# Antibody substitutions against a Peptoniphilus nitroreductase family protein

The target, a nitroreductase family protein from Peptoniphilus: MEINNFETLENYGVFDVFSSVRYAPSHKNFQPWRFVLKGSEVHAYMVKSDEDSRSLIDMGVILFYMEEMLKTMGIEKKWTIDLKDDGKYYYIGSFTL

The starting antibody Fv, numbered sequentially along its heavy (H:) and light (L:) chains, with target residues left unprefixed: VH: EVQLLESGGDLIQPGGSLRLSCAASGVTFSNKLMSWVRQAPGKGLEWVSIILSFGVTNYADSVKGRFTISRDNSKNTLYLQMHSLRAEDTAVYYCARIRFGSGMDVWGKGTTVTVSS VL: DIVMTQSPSFLSASVGDRVTITCRASQGIGSYLAWYQQKPGKAPKLLIQAASKLRSGVPSRFSGSGSGTEFTLTISSLQPEDFATYYCQQHDYLPFTFGQGTKVEIK

Predicted structure:
Amino acid sequence: MEINNFETLENYGVFDVFSSVRYAPSHKNFQPWRFVLKGSEVHAYMVKSDEDSRSLIDMGVILFYMEEMLKTMGIEKKWTIDLKDDGKYYYIGSFTL
Amino acid sequence: EVQLLESGGDLIQPGGSLRLSCAASGVTFSNKLMSWVRQAPGKGLEWVSIILSFGVTNYADSVKGRFTISRDNSKNTLYLQMHSLRAEDTAVYYCARIRFGSGMDVWGKGTTVTVSS
Amino acid sequence: DIVMTQSPSFLSASVGDRVTITCRASQGIGSYLAWYQQKPGKAPKLLIQAASKLRSGVPSRFSGSGSGTEFTLTISSLQPEDFATYYCQQHDYLPFTFGQGTKVEIK
């Protein structure tokens, strides 16, 4: 797992949102999402597999789910999508807390 | 003080159905992550199901398609609807609150389900 | 699925002893590890979250350490109320998985 900044998420009051996102269902339980926190920037990656097209659907769902959960907490942020092949992973996008 | 209390456990024959309830006091369930965990007699702990914010759910493979987790926020109550029960479903069933993704910080006292001919 | 393996499965000890329980994960789980205490006929109780953070109200004789694949729960001076079964649990990925438990008994 690539992100482990519990204290930063807790300081922004969003720890429960990221915990919910972490455990969301996915195709064959692949759990293809990886989130990296760089300062206050949240970056989303997808693990590559033979099921990439299904994993991309899972990514779309999880990014939307995160936006909606943050909104219930008064945090209105939208993902900036920037699809890139980043070697071991696909990079999907980011937003700033 | 936060308390969770399970109910609905019973003795039932294979193929039967039961609905477990978990009533909360001292806390509001709204938007909290809740889980069911079971423990067979003399055995360890096994995760069963989780319900996330907005009612999204996930299940252990051993119960997928037979069990349904749900909650009623107006009644501050978590449910586990169980169908097609098998002998291997015999266990004490606990409900638990999950906080900060760090594990299960509040547990109920458990309710016993026995599936036997 | 991430397999959690505890060592030892049974431990016989006297009051005042230092007790060490090891938990190993079949793959790296960072610090997404919790320790629970369970007494006979009772529900589990969270002792330690995030591998090393003591839950409020847990005596300071309990400590946790480790990251990645190997974790340790230590009781520095065993008390009569500490005789119980201890479980580790990973919460990095679903399904959540528990170690098989370590029963600490009176010698």

All structures and outcomes below were predicted by computation, not measured.

## 1. H:N58K and L:Y32M

The predicted effect of H:N58K with L:Y32M was unfavorable. These substitutions added a positive charge to CDR-H2 and removed a ring from CDR-L1. Neither the starting design nor the variant was placed reliably on the target, so contacts offered no explanation.

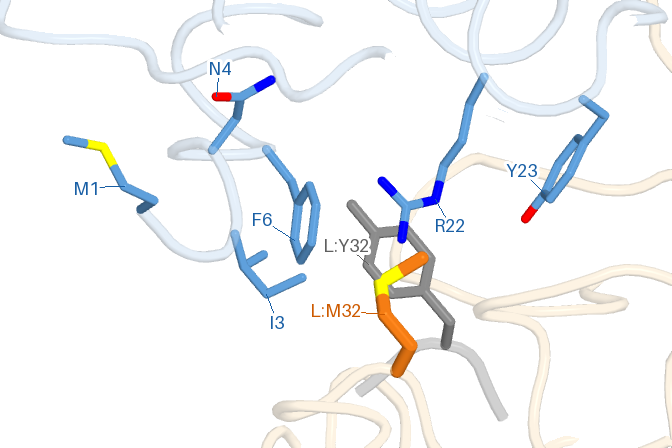
L:Y32M near target I3, F6, R22 and Y23, with the old side chain gray, the new one orange and the target blue. In every panel, a dashed line is a polar contact in that particular model; the discussion ignores those that don't recur across predictions.

## 2. H:F54Y, L:Y32F, L:P95G and L:F96A

Together, H:F54Y, L:Y32F, L:P95G and L:F96A seemed to hurt predicted binding. CDR-H2 gained a hydroxyl, CDR-L1 lost one, and CDR-L3 gave up rigidity and bulk. The binding mode remained uncertain.

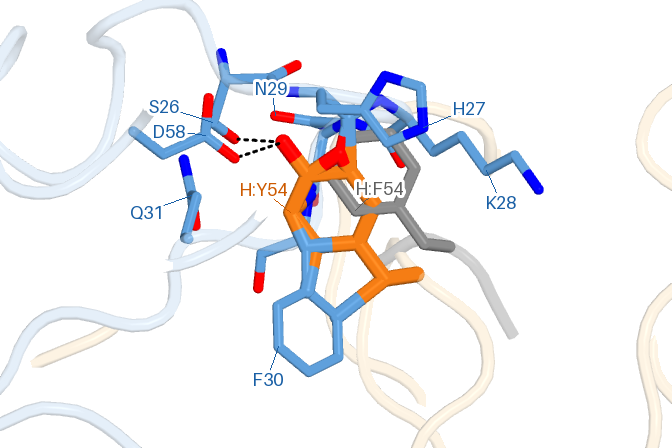
H:F54Y near target H27, F30 and D58, with the old binder superimposed on the new pose.

## 3. H:S102M

The outcome of H:S102M was no real change in predicted binding. A longer, nonpolar side chain in CDR-H3 did not settle the pose, and the starting design remained the incumbent.

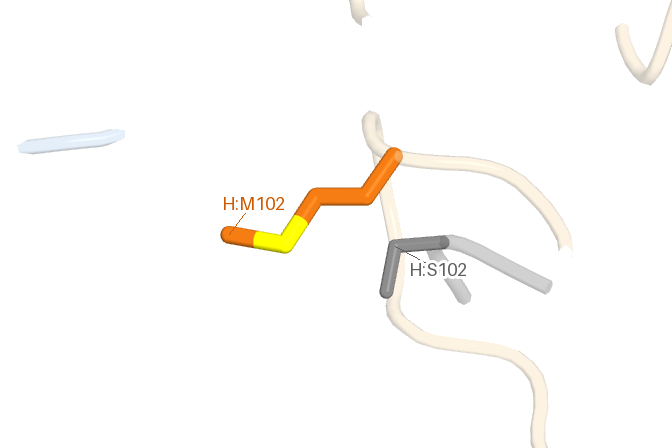
H:S102M, with no target residue near enough to draw.

## 4. H:F54W, H:F100G, L:H91D and L:D92W

Predicted affinity following H:F54W, H:F100G, L:H91D and L:D92W turned out higher, and this variant became the incumbent. A defined pose emerged, with H:W54 lying against target S20, V21, Y65 and M69, a largely nonpolar surface suited to an indole ring. Backbone hydrogen bonds joined H:G100 to S19, L:D91 to Y23 and L:W92 to R22. No substitution could be credited individually.

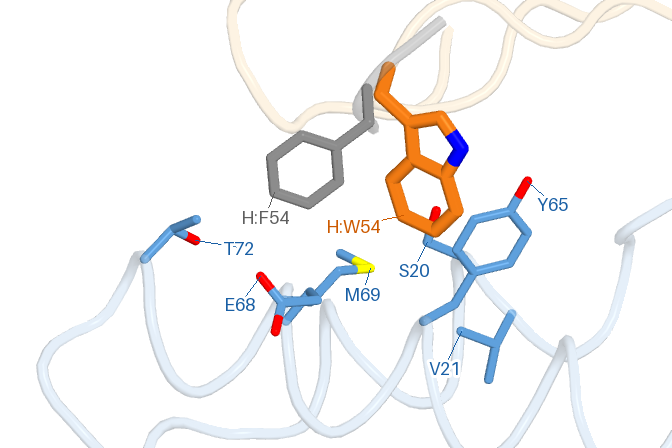
H:F54W beside target S20, V21, Y65 and M69.

## 5. H:G100R and L:F96I

In the model, H:G100R and L:F96I made the antibody bind worse. The pose became unreliable, whereas previously H:G100 had bonded to S19 and L:F96 had rested on Y23. Arginine may have crowded a closely approaching CDR-H3, although its effect was not isolated.

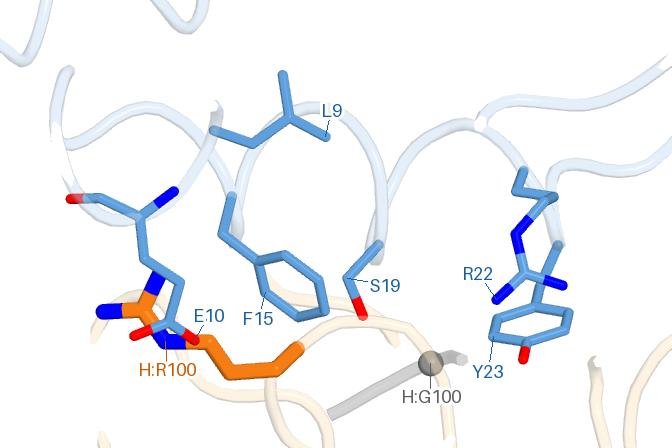
H:G100R near target F15, S19 and R22, with the variant superimposed on the earlier pose.

## 6. L:Y93H and L:F96T

The expected effect of L:Y93H and L:F96T on affinity was detrimental. The original CDR-L3 rings had contacted Q31 and Y23, respectively. Their smaller, more polar replacements perhaps covered that surface poorly, and no dependable pose remained.

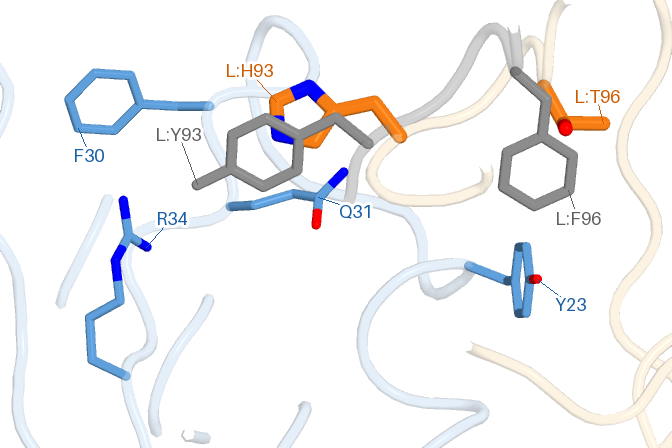
L:Y93H and L:F96T near target Y23, F30 and Q31.

## 7. H:K32Y, H:L33I and H:S102M

H:K32Y, H:L33I and H:S102M had an essentially null effect on predicted binding and were not adopted. In CDR-H1, tyrosine forfeited the lysine's salt bridge with D16 without finding a stable partner, while isoleucine preserved contacts with S19, S20 and Y23. H:M102 packed against F6 and F15, where serine had only grazed F15, and H:I50 reached Y23. Gains and losses may have cancelled.

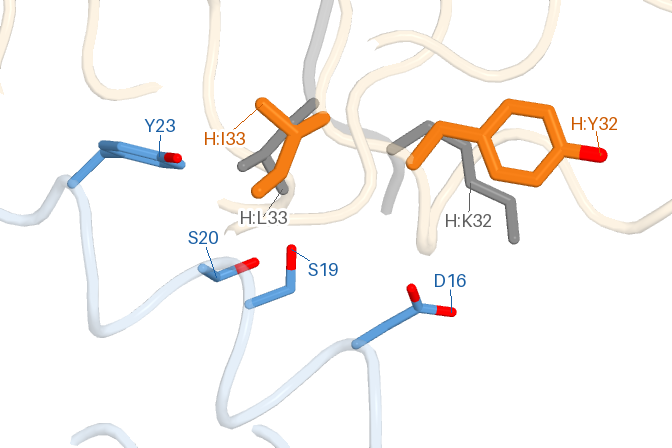
H:L33I and H:K32Y beside target D16, S19, S20 and Y23.

## 8. H:G101I and L:Y32R

H:G101I combined with L:Y32R appeared to harm modelled binding. H:G101 had brushed F6 and Y23, and L:Y32 had lain against E2, F6 and R22; the variant had no trustworthy pose. Isoleucine may have been too bulky, or the new arginine repelled by R22.

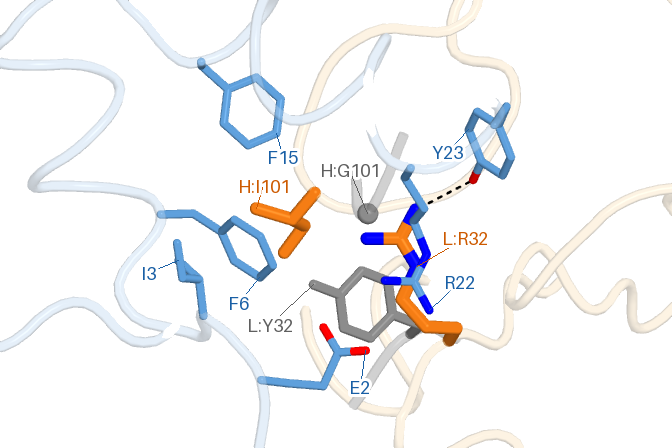
L:Y32R and H:G101I near target E2, F6, R22 and Y23.

## 9. L:D91L and L:Y93N

L:D91L and L:Y93N brought a predicted loss of binding. The backbone hydrogen bond from L:D91 to Y23 and the contact of L:Y93 with Q31 could no longer be assigned, as placement became uncertain. A changed CDR-L3 shape or the missing ring could have been responsible.

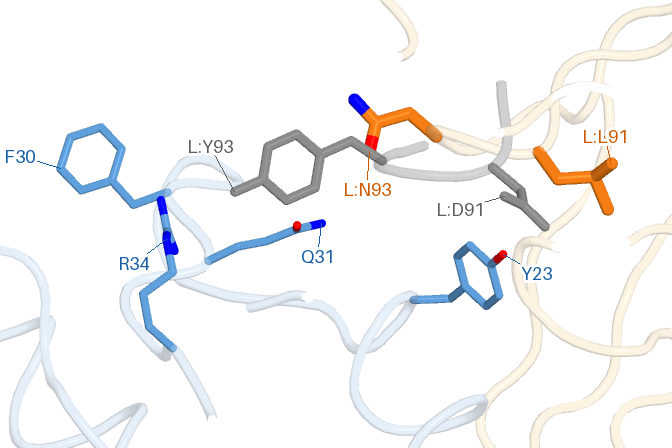
L:D91L and L:Y93N near target Y23, Q31 and R34.

## 10. H:W54D, H:I98E and L:W92S

Computed affinity after H:W54D, H:I98E and L:W92S came out lower, again without a reliable pose. H:W54 had covered S20, V21, Y65 and M69, H:I98 had skimmed S19, and L:W92 had bonded to R22. Removing two large rings and offering aspartate to a hydrophobic patch plausibly contributed.

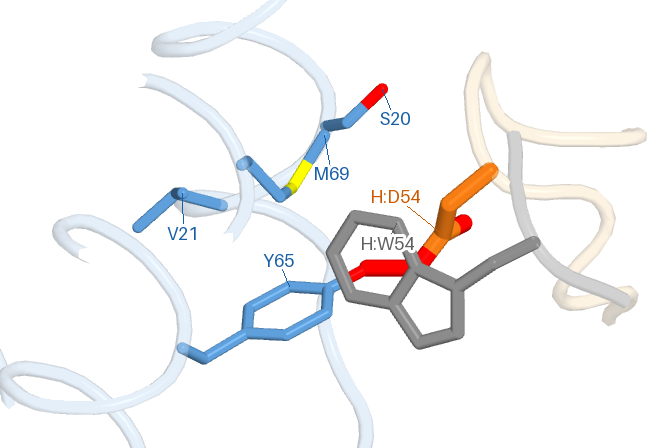
H:W54D beside target S20, V21, Y65 and M69.

## 11. H:S53P

With H:S53P, the antibody was predicted to bind about as before, and the incumbent stood. This CDR-H2 position traded a hydrogen bond to S20 for packing against S20 and M69. H:V56 gained Y65, but H:L33 and H:G100 both lost S19, suggesting an even exchange.

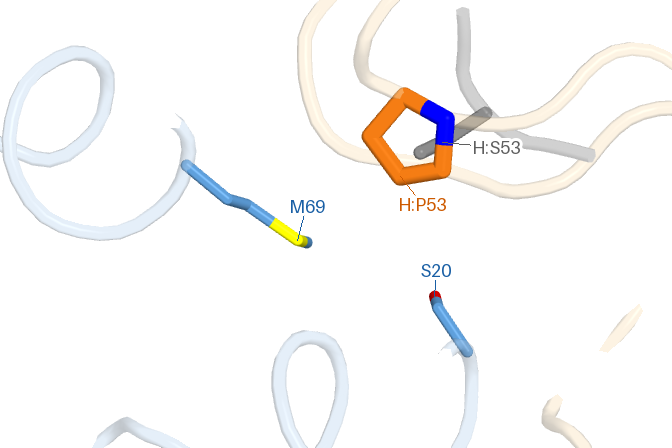
H:S53P beside target S20 and M69.

## 12. H:N31F, H:I98F and H:S102M

The expected effect of H:N31F, H:I98F and H:S102M was beneficial, and all three were carried forward. H:F31 met M69 and T72, where asparagine had lacked a steady partner. H:F98 packed against Y23 instead of skimming S19, and H:M102 again engaged F6 and F15. H:L33 gained D16 and H:W54 gained I62, while H:L33 and H:G100 lost S19. Broader hydrophobic coverage was the likely advantage.

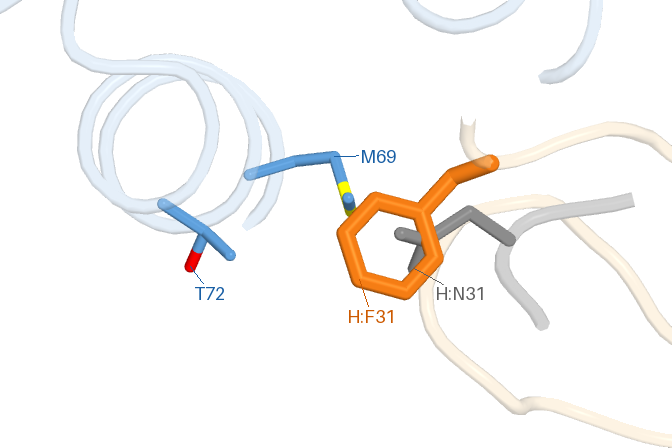
H:N31F beside target M69 and T72.

## 13. H:S53P and H:V56T

H:S53P with H:V56T had a favorable effect on predicted binding, giving a new incumbent. Proline again exchanged the S20 hydrogen bond for packing against S20 and M69. H:T56 contacted Y65 where valine had touched P25, and H:W54 lost A24. Because proline alone had been neutral earlier, the gain may have depended on threonine or on the newly added hydrophobic residues.

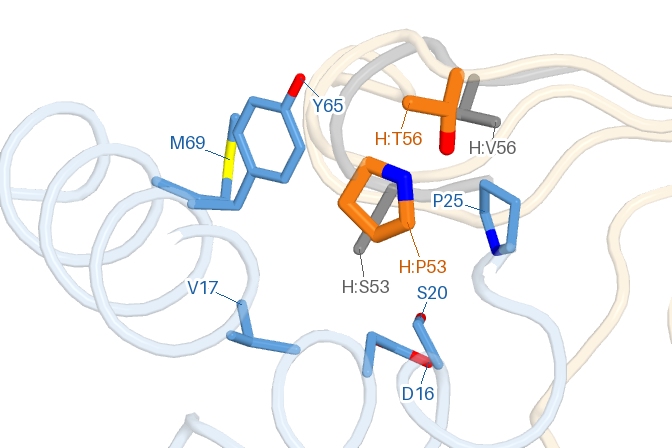
H:S53P and H:V56T near target S20, P25, Y65 and M69.

## 14. H:F31M, H:L52R, L:A50F and L:F96W

The combination of H:F31M, H:L52R, L:A50F and L:F96W seemed to weaken predicted binding. H:M31 kept M69 and M73, lost T72 and formed a backbone hydrogen bond to S20. H:R52 retained leucine's contacts with Y23 and A24, adding P25 and a bond to the Y23 backbone. L:F50 reached F6, where alanine had grazed I3, and L:W96 stayed on Y23.

Elsewhere, H:W54 gained A24, H:T56 gained P25 and H:G100 bonded to S19. However, H:W54 lost I62, H:R99 lost its packing against D16, and H:G101 lost its backbone bond to Y23. Bulkier side chains may have displaced these more useful contacts.

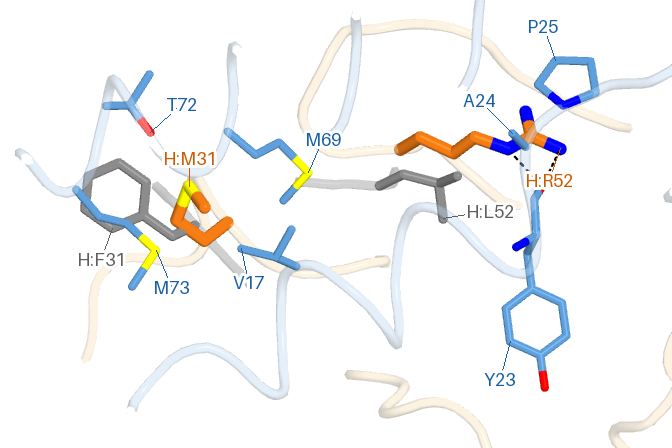
H:F31M and H:L52R near target Y23, A24, M69 and M73.

## 15. H:K32Y

The outcome of H:K32Y was a gain in predicted binding, and it was retained. Tyrosine replaced the salt bridge to D16 with packing against that residue, and H:L52 gained S20. In variant 7 the same ring had found no steady partner, so its value probably depended on the surrounding residues.

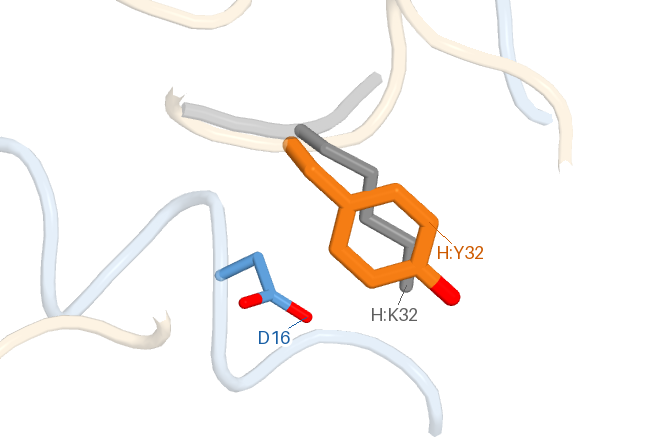
H:K32Y beside target D16.

## 16. H:F29L and L:F96L

Predicted affinity following H:F29L and L:F96L was higher, and both were kept. Neither H:F29 nor H:L29, in CDR-H1, had a stable target contact. L:L96 touched Y23 only lightly where phenylalanine had packed against it, and H:W54 lost V17. The contacts did not explain the improvement.

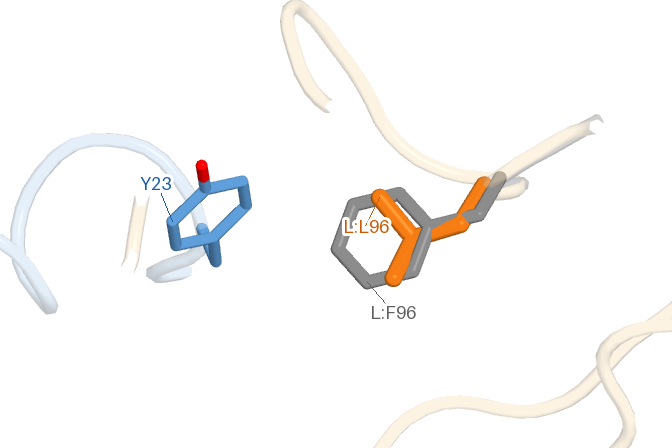
L:F96L beside target Y23.

## The final design and the target's preferences

This last variant was the best overall, with a confidently modelled interface and far better predicted binding than the start.

Its sequence: VH: EVQLLESGGDLIQPGGSLRLSCAASGVTLSFYLMSWVRQAPGKGLEWVSIILPWGTTNYADSVKGRFTISRDNSKNTLYLQMHSLRAEDTAVYYCARFRGGMGMDVWGKGTTVTVSS VL: DIVMTQSPSFLSASVGDRVTITCRASQGIGSYLAWYQQKPGKAPKLLIQAASKLRSGVPSRFSGSGSGTEFTLTISSLQPEDFATYYCQQDWYLPLTFGQGTKVEIK

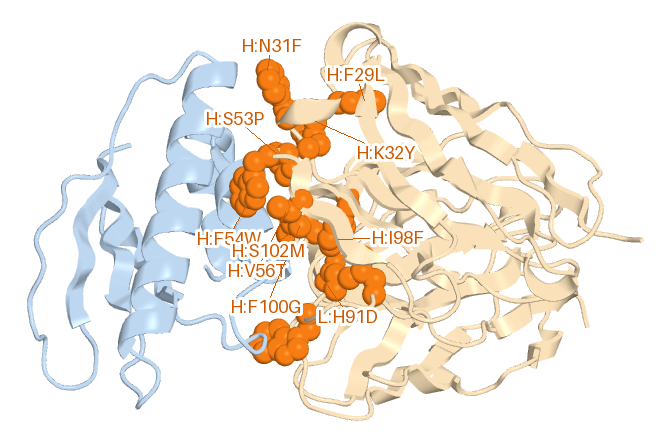
The final complex, with the target pale blue, the binder pale orange and side chains differing from the start as orange spheres.

The predictions favored hydrophobic coverage of the target's helices. H:W54 spanned S20, V21, I62, Y65 and M69, supported by compact H:P53 and aromatic H:F31, which extended to M73. Y23 was a hub, surrounded by nonpolar H:L33, H:L52, H:F98 and L:L94 and held by backbone hydrogen bonds with H:G101 and L:D91. Flexible H:M102 covered F6 and F15.

Charged target residues accepted both rings and countercharges. H:Y32 lay against D16, while L:Y32 and L:W92 packed against and hydrogen-bonded to R22. Salt bridges linked H:R99 to E10 and D16, and L:K53 to E7.

The predictions argued against enlarging H:G100 or H:G101, placing acids at H:54 and H:98, or stripping the rings from L:Y32, L:W92 and L:Y93, although each warning came from combined substitutions. Overall, they favored a well-fitted nonpolar surface over Y23 and M69, with small CDR-H3 glycines preserved and basic side chains facing the target's acids.